User: My target is a DUF1330 domain-containing protein from Actinomycetota, possibly just one domain of it, and my starting design is a 79-residue minibinder.

Target: MTAYVISDVVGLDPELIAQYRTLARASIQRYDGQYLTNVGNTIDHVEGDWQPANIVLLSFPSMKRAREWYTSQEYAPALVVRRTALRRSLIFVAGADES

Starting binder: DEEGKYPRKLKIKVEKDKKGYINIKLYSYKFNKKTKKFDFDKELAKLRLNPKKHSAEKLVKLFEEYAKSRNILVEIEEQ

The two are predicted to dock like this:
């Protein structure tokens, strides 16, 4: 069951964001994750009050794998840098069971 | 001297390069119960900081807090 990781990102520090992205990307790949969309991609605000400027969407093979990634030693350096580099909301969403 | 109490060690190397930037390198080690020594696992990260904009000390302390929260032994090496 595919899992999705969704993040609404506000950048704070361009230089630390660049380093966060490098570390985060490596950790995501290590845990079989994929970027489905990222900062800079077009967002159409069709309706509602939520007006995100940047969305990061990842897929992982499972919720278990996504949780393993998030708590991993490989992601930890990115998490530490993130505290200064950006602010975000982050949720994990289970995918539909589609076959 | 009971390093075997920790399943992992995080080595934090802090170095100033010739251009004045501060490099923070993070290395993970895993405790080997047979040899009672930490074996090198992998390089976790390399950060390069402009000391005029960022505090290496602040980031190192955040890594120490992370390691402590996870029962990871910390070793800091400064040039």
């Amino acid at each position: 069951m595919t899992a999705y990781v969704i993040s609404d990102v506000v950048g704070l520090d361009p230089e630390l964001i660049a380093q966060y992205r490098t570390l985060a990307r490596a950790s995501i790949q290590r845990y079989d994750g994929q970027y489905l969309t990222n900062v800079g991609n077009t967002i159409d605000h069709v309706e509602g009050d939520w007006q995100p400027a940047n969305i990061v969407l990842l897929s992982f093979p499972s919720m278990k794998r996504a949780r393993e990634w998030y708590t991993s030693q490989e992601y930890a350096p990115a998490l530490v840098v993130r505290r200064t580099a950006l602010r975000r909301s982050l949720i994990f969403v289970a995918g539909a069971d589609e076959s | 001297d009971e390093e075997g109490k920790y399943p992992r060690k995080l080595k934090i190397k802090v170095e100033k390069d010739k251009k004045g930037y501060i490099n923070i390198k993070l290395y993970s080690y895993k405790f080997n119960k047979k040899t009672k020594k930490f074996d090198f696992d992998k390089e976790l990260a390399k950060l390069r900081l402009n000391p005029k904009k960022h505090s290496a000390e602040k980031l190192v302390k955040l890594f120490e807090e992370y390691a402590k929260s996870r029962n990871i032994l910390v070793e800091i090496e400064e040039q």

Where do they meet?

Expert: The site is mostly helical. The target offers nonpolar Leu16, Leu23, Ala76, Pro77, Val80 and Val81, along with polar or charged residues including Asp13, Glu15, Gln19, Arg30, Thr71, Gln73 and Glu74. The binder faces them with its strands, a loop and a helix. Every structure and binding outcome here is computed, with nothing measured. Each design is compared with the reference, the best so far, which is initially your starting binder.

User: Does Ala45Ser in the binder compromise recognition of the target?

Expert: Yes, predicted recognition is severely compromised. Ala45, on the third strand, rests against target Leu23 and Pro77, and serine keeps both contacts. The likely cost is burying a hydroxyl against nonpolar surface without a hydrogen-bond partner.

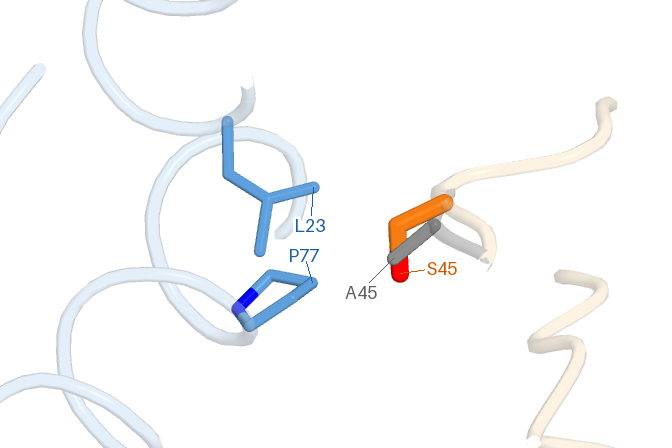
Ala45Ser beside target Leu23 and Pro77, with the old side chain gray, the new one orange and target residues blue. These views use one predicted model apiece and draw its polar contacts as dashes; a bond that most other predictions lack is treated as absent in the text.

User: Which better describes the design with His54Phe and Tyr66Phe: a stronger binder than the reference, or a weaker one?

Expert: A much weaker one, as modelled. In the binder's loop, His54 hydrogen-bonds to target Asp13 and touches Leu16. Phenylalanine stays against both and reaches Glu15, but cannot make that bond. On the helix, Phe66 meets target Ala76 just as tyrosine does. The lost bond is a plausible cause, though neither replacement is isolated.

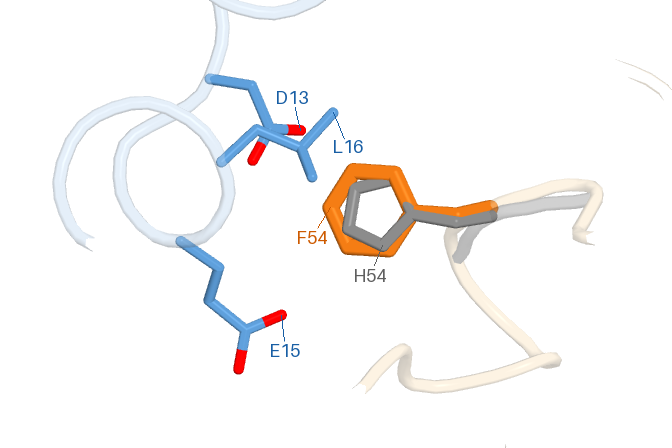
His54Phe with target Asp13, Glu15 and Leu16.

User: Is the design with Leu47Arg and Leu62Tyr worth synthesizing if I want tighter binding?

Expert: No, it is predicted to bind far worse. In the reference, strand residue Leu47 lies against target Gln19 and Val81, and helix residue Leu62 against target Val80. With both replaced, no reliable bound arrangement emerges. Either a charge or a bulky polar ring could disrupt this greasy patch.

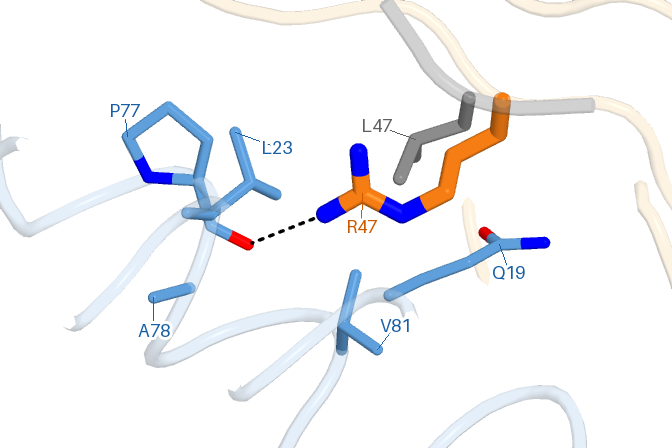
Leu47Arg with target Gln19, Leu23, Pro77 and Val81.

User: Do Lys53Glu and Arg70Gln together compromise recognition?

Expert: Yes, predicted recognition suffers. The binder's loop residue Lys53 forms a salt bridge with target Glu15, and glutamate turns that attraction into repulsion. On the helix, Gln70 loses arginine's hydrogen bond to the backbone of target Thr71. Binder His54 and Tyr66 pick up contacts with target Glu15 and Val80, respectively, evidently without making up the loss.

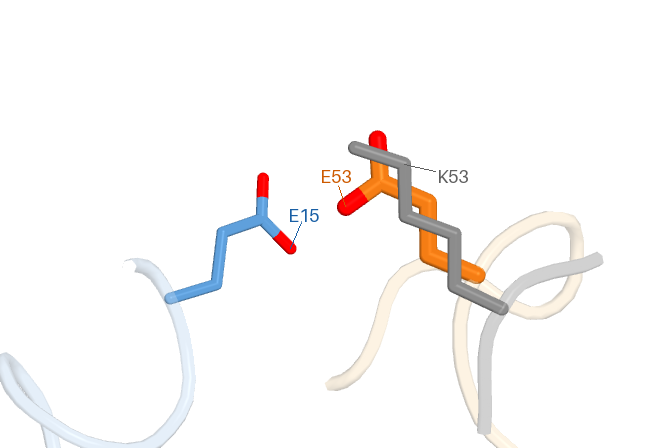
Lys53Glu near target Glu15.

User: With Arg70Gln alone, is the design stronger or weaker than the reference?

Expert: Neither; it is predicted to bind about equally. The bond to target Thr71 again disappears, while binder Lys53 settles against target Glu15. That backbone bond seems dispensable, which points to the charge reversal at position 53 as the previous design's problem. Arg70 stays.

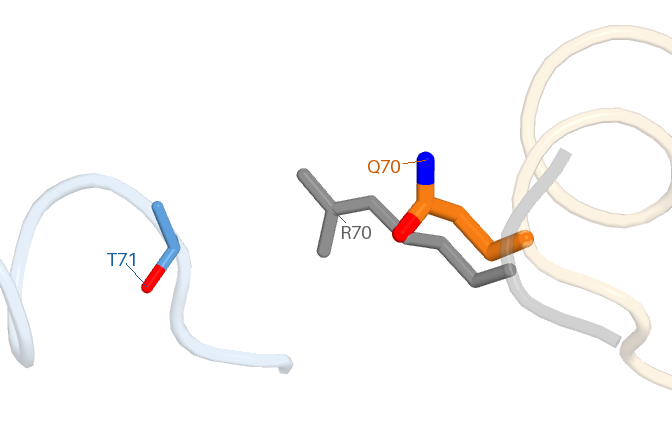
Arg70Gln near target Thr71.

User: Is Phe63Tyr worth making for tighter binding?

Expert: No, it is expected to bind worse. Phe63, on the binder's helix, sits against target Pro77 and Val80. Tyrosine keeps those contacts and adds a hydrogen bond to the Pro77 backbone. Taking a hydroxyl out of water and fitting it into this nonpolar spot may cost more than the bond repays.

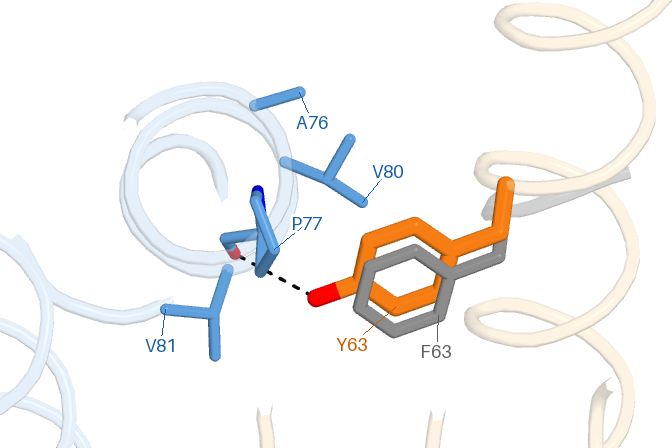
Phe63Tyr with target Ala76, Pro77, Val80 and Val81.

User: Does combining Lys42Met with Leu59Phe compromise recognition?

Expert: No, predicted recognition improves. Lys42, on the third strand, has a salt bridge to target Glu74 but also sits near the positive Arg30. Methionine gives up both the attraction and the repulsion, and rests against Glu74. On the helix, Leu59 only grazes target Val80, whereas the larger phenylalanine reaches Leu16 and Val81. Charge relief, fuller nonpolar packing or both could explain the gain. This design becomes the reference.

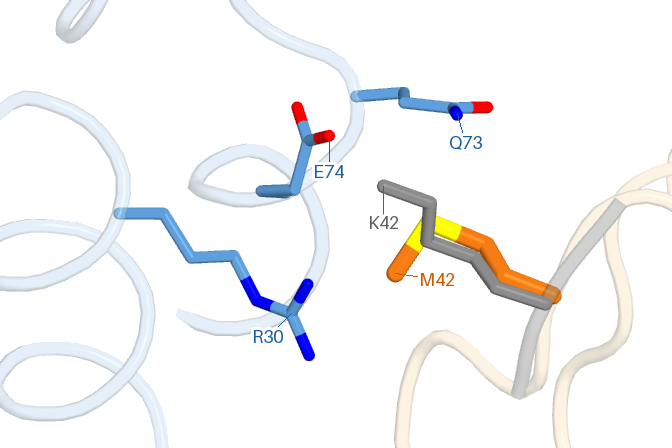
Lys42Met with target Arg30, Gln73 and Glu74.

User: Does Leu10Ala give a stronger binder or a weaker one?

Expert: A far weaker one, by prediction. Neither side chain at this first-strand position makes lasting contact with the target, yet binder Ser28 loses its hydrogen bond to target Gln73. Leucine may support the binder's own fold, holding the contacting strands in place.

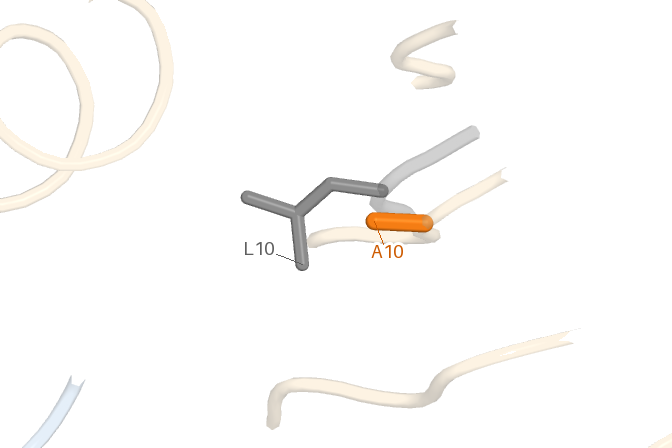
Leu10Ala, with no target residue close enough to be drawn.

User: Would Leu26Ile with Ala45Glu be worth synthesizing?

Expert: No, computed binding is far worse. Leu26, on the binder's second strand, normally joins Ala45 against target Pro77, but this design has no dependable docked position. A glutamate crowded against target Leu23 and Pro77 would fit the apparent dislike of polarity seen with Ser45. Isoleucine's different branching could also contribute.

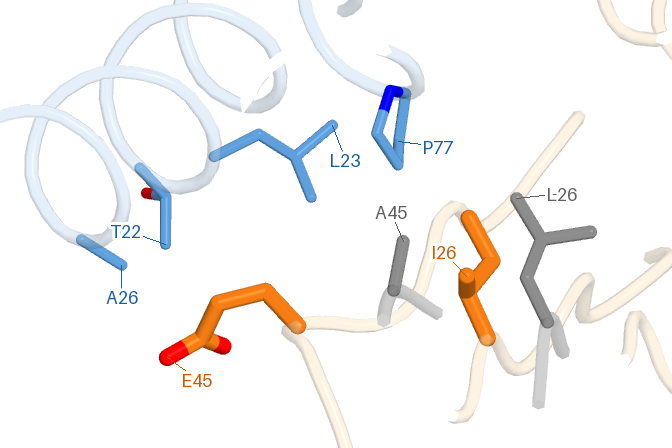
Ala45Glu and Leu26Ile with target Thr22, Leu23, Ala26 and Pro77.

User: Does Arg70Ala compromise recognition?

Expert: No, predicted recognition is essentially unaffected. Alanine drops the hydrogen bond to target Thr71 and makes no lasting contact of its own. As with glutamine, the binder seems to manage without that bond. The reference is unchanged.

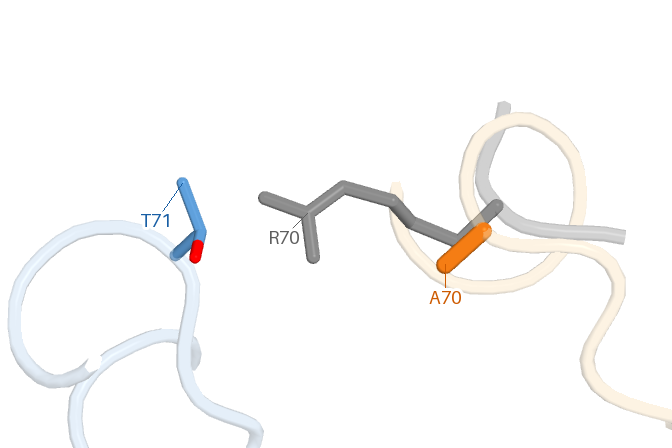
Arg70Ala near target Thr71.

User: Which describes Tyr66Ser better, stronger or weaker than the reference?

Expert: Stronger, according to the predictions. The tyrosine on the binder's helix leans on target Ala76, while serine only brushes Ala76 and Val80. Elsewhere, binder Leu44 gains contact with target Glu74, and binder Phe59 loses contact with target Val81. Removing the ring may let the binder seat differently, though the contacts give no clear explanation. Ser66 joins Met42 and Phe59 in the new reference.

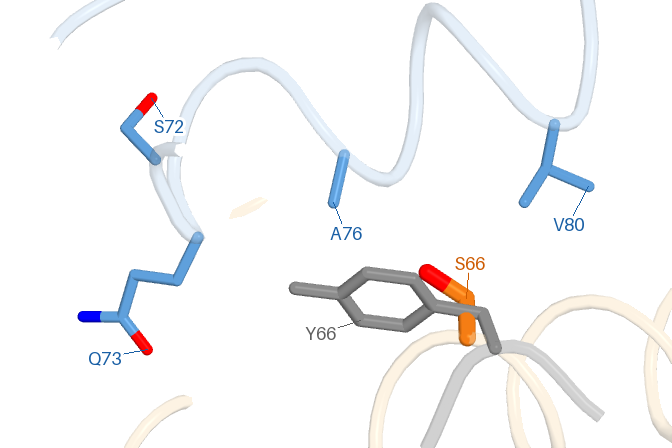
Tyr66Ser with target Ser72, Gln73, Ala76 and Val80.

User: Is Leu47Met plus Phe63Tyr worth making for tighter binding?

Expert: No, it is expected to bind much worse. Leu47 fits against target Gln19 and Val81, but the flexible methionine only skims them and Leu16. Tyr63 still meets target Pro77 and Val80, this time without a hydrogen bond. Tyrosine is already unfavorable alone in the starting binder, and looser packing at position 47 may add to the damage.

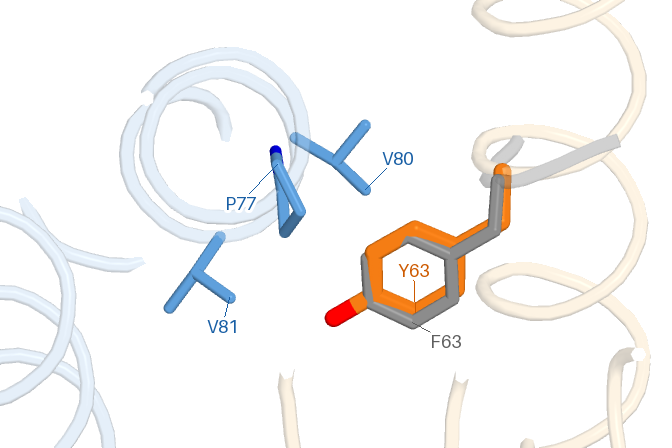
Phe63Tyr with target Pro77, Val80 and Val81.

User: Do Lys46Ser and Asn71Lys compromise recognition?

Expert: No, modelled recognition is about the same. Binder position 46, on the third strand, has only glancing contact with target Gln19 and Leu23 as either lysine or serine. Binder position 71, in a loop, stays clear of the target either way. Neither replacement is kept.

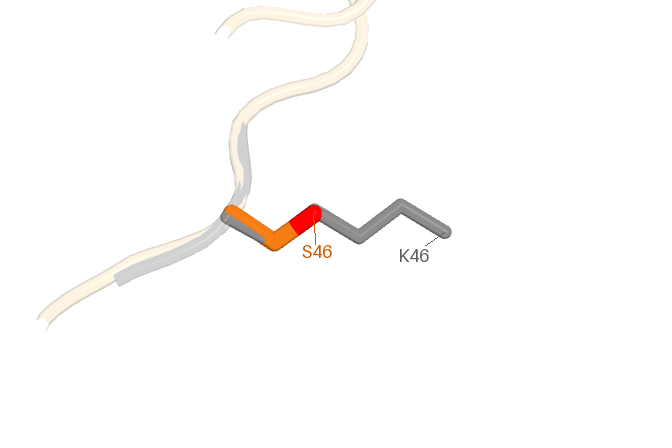
Lys46Ser, with no target residue near enough to be drawn.

User: Is the Gly4Glu design stronger or weaker?

Expert: Neither; its predicted binding is roughly equivalent. This loop position near the binder's N-terminus has no persistent target contact before or after, so the added charge probably has little to act on. Gly4 stays.

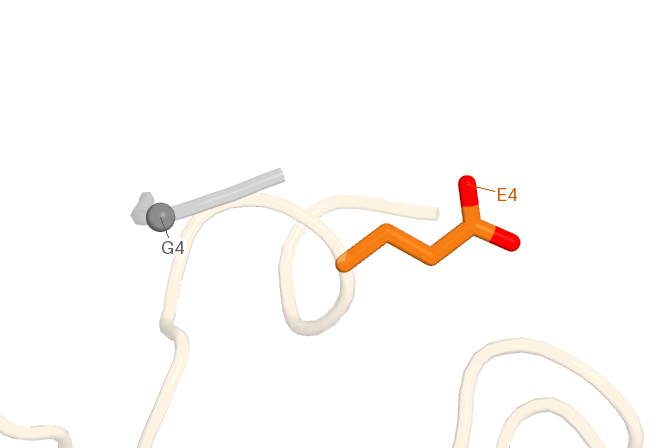
Gly4Glu, with the old binder laid onto the new pose and no target residue close enough to be drawn.

User: Is Arg8Tyr worth synthesizing for tighter binding?

Expert: Probably not; computed binding looks unchanged. Arg8, on the first strand, both touches target Gln73 and hydrogen-bonds to it. Tyrosine keeps only the packing, and binder Ile72 also comes against Gln73. The extra contact may offset the lost bond, or the bond may matter little. Arg8 is retained.

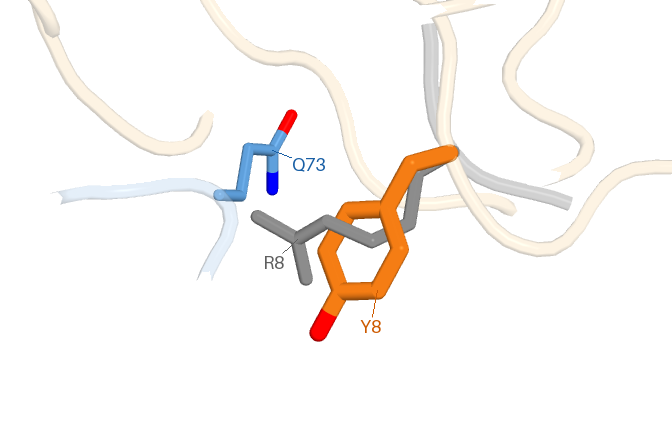
Arg8Tyr beside target Gln73.

User: Does Ala67Phe with Arg70Leu compromise recognition?

Expert: No, predicted recognition holds about steady. On the binder's helix, Ala67 has no lasting target contact, whereas phenylalanine reaches target Gln73, Ala76 and Pro77. Arg70 only grazes target Thr71, Gln73 and Ala76 in this reference, and leucine rests on Gln73. However, binder Ala45 loses touch with target Leu23, so gains at one spot may be cancelled at another. The reference stands.

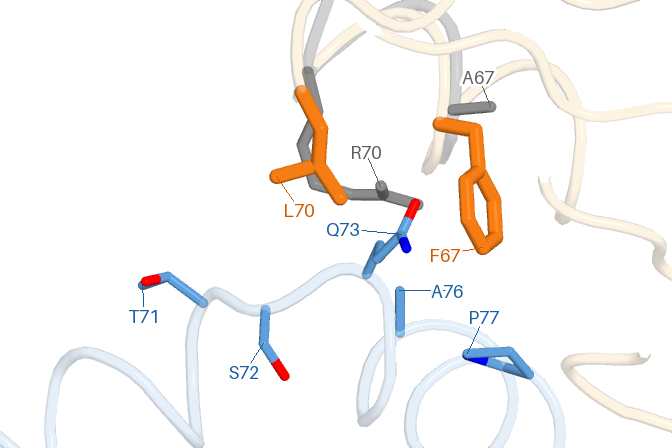
Arg70Leu and Ala67Phe with target Thr71, Ser72, Gln73, Ala76 and Pro77.

User: With Leu49Pro and Leu62Phe, is the design stronger or weaker?

Expert: Much weaker, in the predictions. Leu49, on the third strand, lightly touches target Leu16, and proline loses that contact. Phe62 meets target Val80 as leucine does. The backbone hydrogen bond from binder Arg48 to target Gln19 disappears, as does the salt bridge from binder Lys53 to target Glu15. Binder Met42 and Leu44 gain contacts with target Arg30 and Pro77, but binder Asp41 ends up near the like-charged target Glu74. Proline may distort the strand and following loop, though the larger ring at position 62 could also shift the binder.

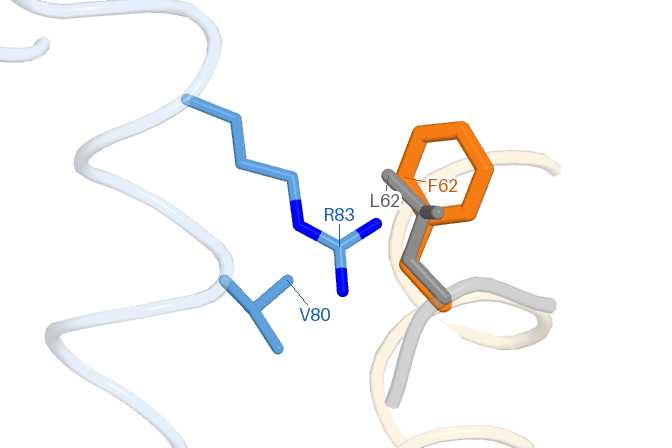
Leu62Phe with target Val80 and Arg83.

User: Which design is best overall?

Expert: The one carrying Lys42Met, Leu59Phe and Tyr66Ser. It is predicted to bind far better than the start, with a confidently modelled interface. None of those three residues is among its firm contacts, so their benefit may be partly indirect.

Final binder: DEEGKYPRKLKIKVEKDKKGYINIKLYSYKFNKKTKKFDFDMELAKLRLNPKKHSAEKFVKLFEESAKSRNILVEIEEQ

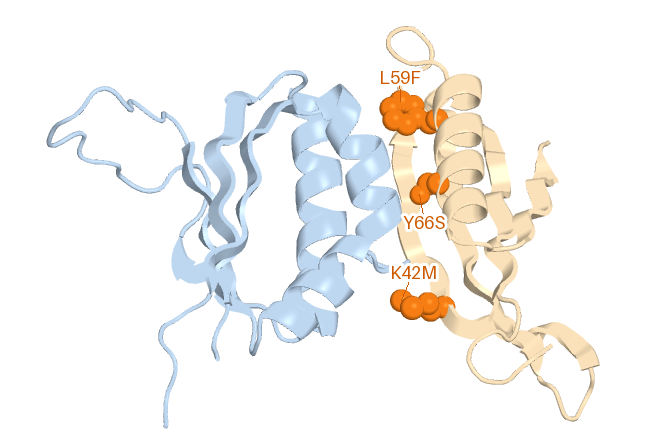
The final complex, with the target pale blue, the binder pale orange and side chains that differ from the start as orange spheres.

User: What does this target want from a binder?

Expert: The predictions favor nonpolar cover for target Leu23, Pro77, Val80 and Val81. The binder supplies it with a small Ala45, leucines at 26, 47 and 62, and Phe63 without a hydroxyl. The evidence is clearest at 45 and 63, since those leucines change only in paired replacements.

Around that patch, they favor a positive Lys53 opposite target Glu15, a hydrogen-bonding His54 by target Asp13, and a strand whose Arg48 backbone can reach target Gln19. Binder Arg8, Ser28 and Leu44 surround target Gln73. Serine is preferred to tyrosine at 66, and Met42 with Phe59 helps as a pair. Binder positions 4, 8, 46, 70 and 71 tolerate the replacements tried.

The predictions argue against polar groups in the nonpolar patch, a negative charge facing target Glu15, shrinking binder Leu10 and, less certainly, proline in the third strand. An added hydrogen bond or contact does not by itself improve predicted binding.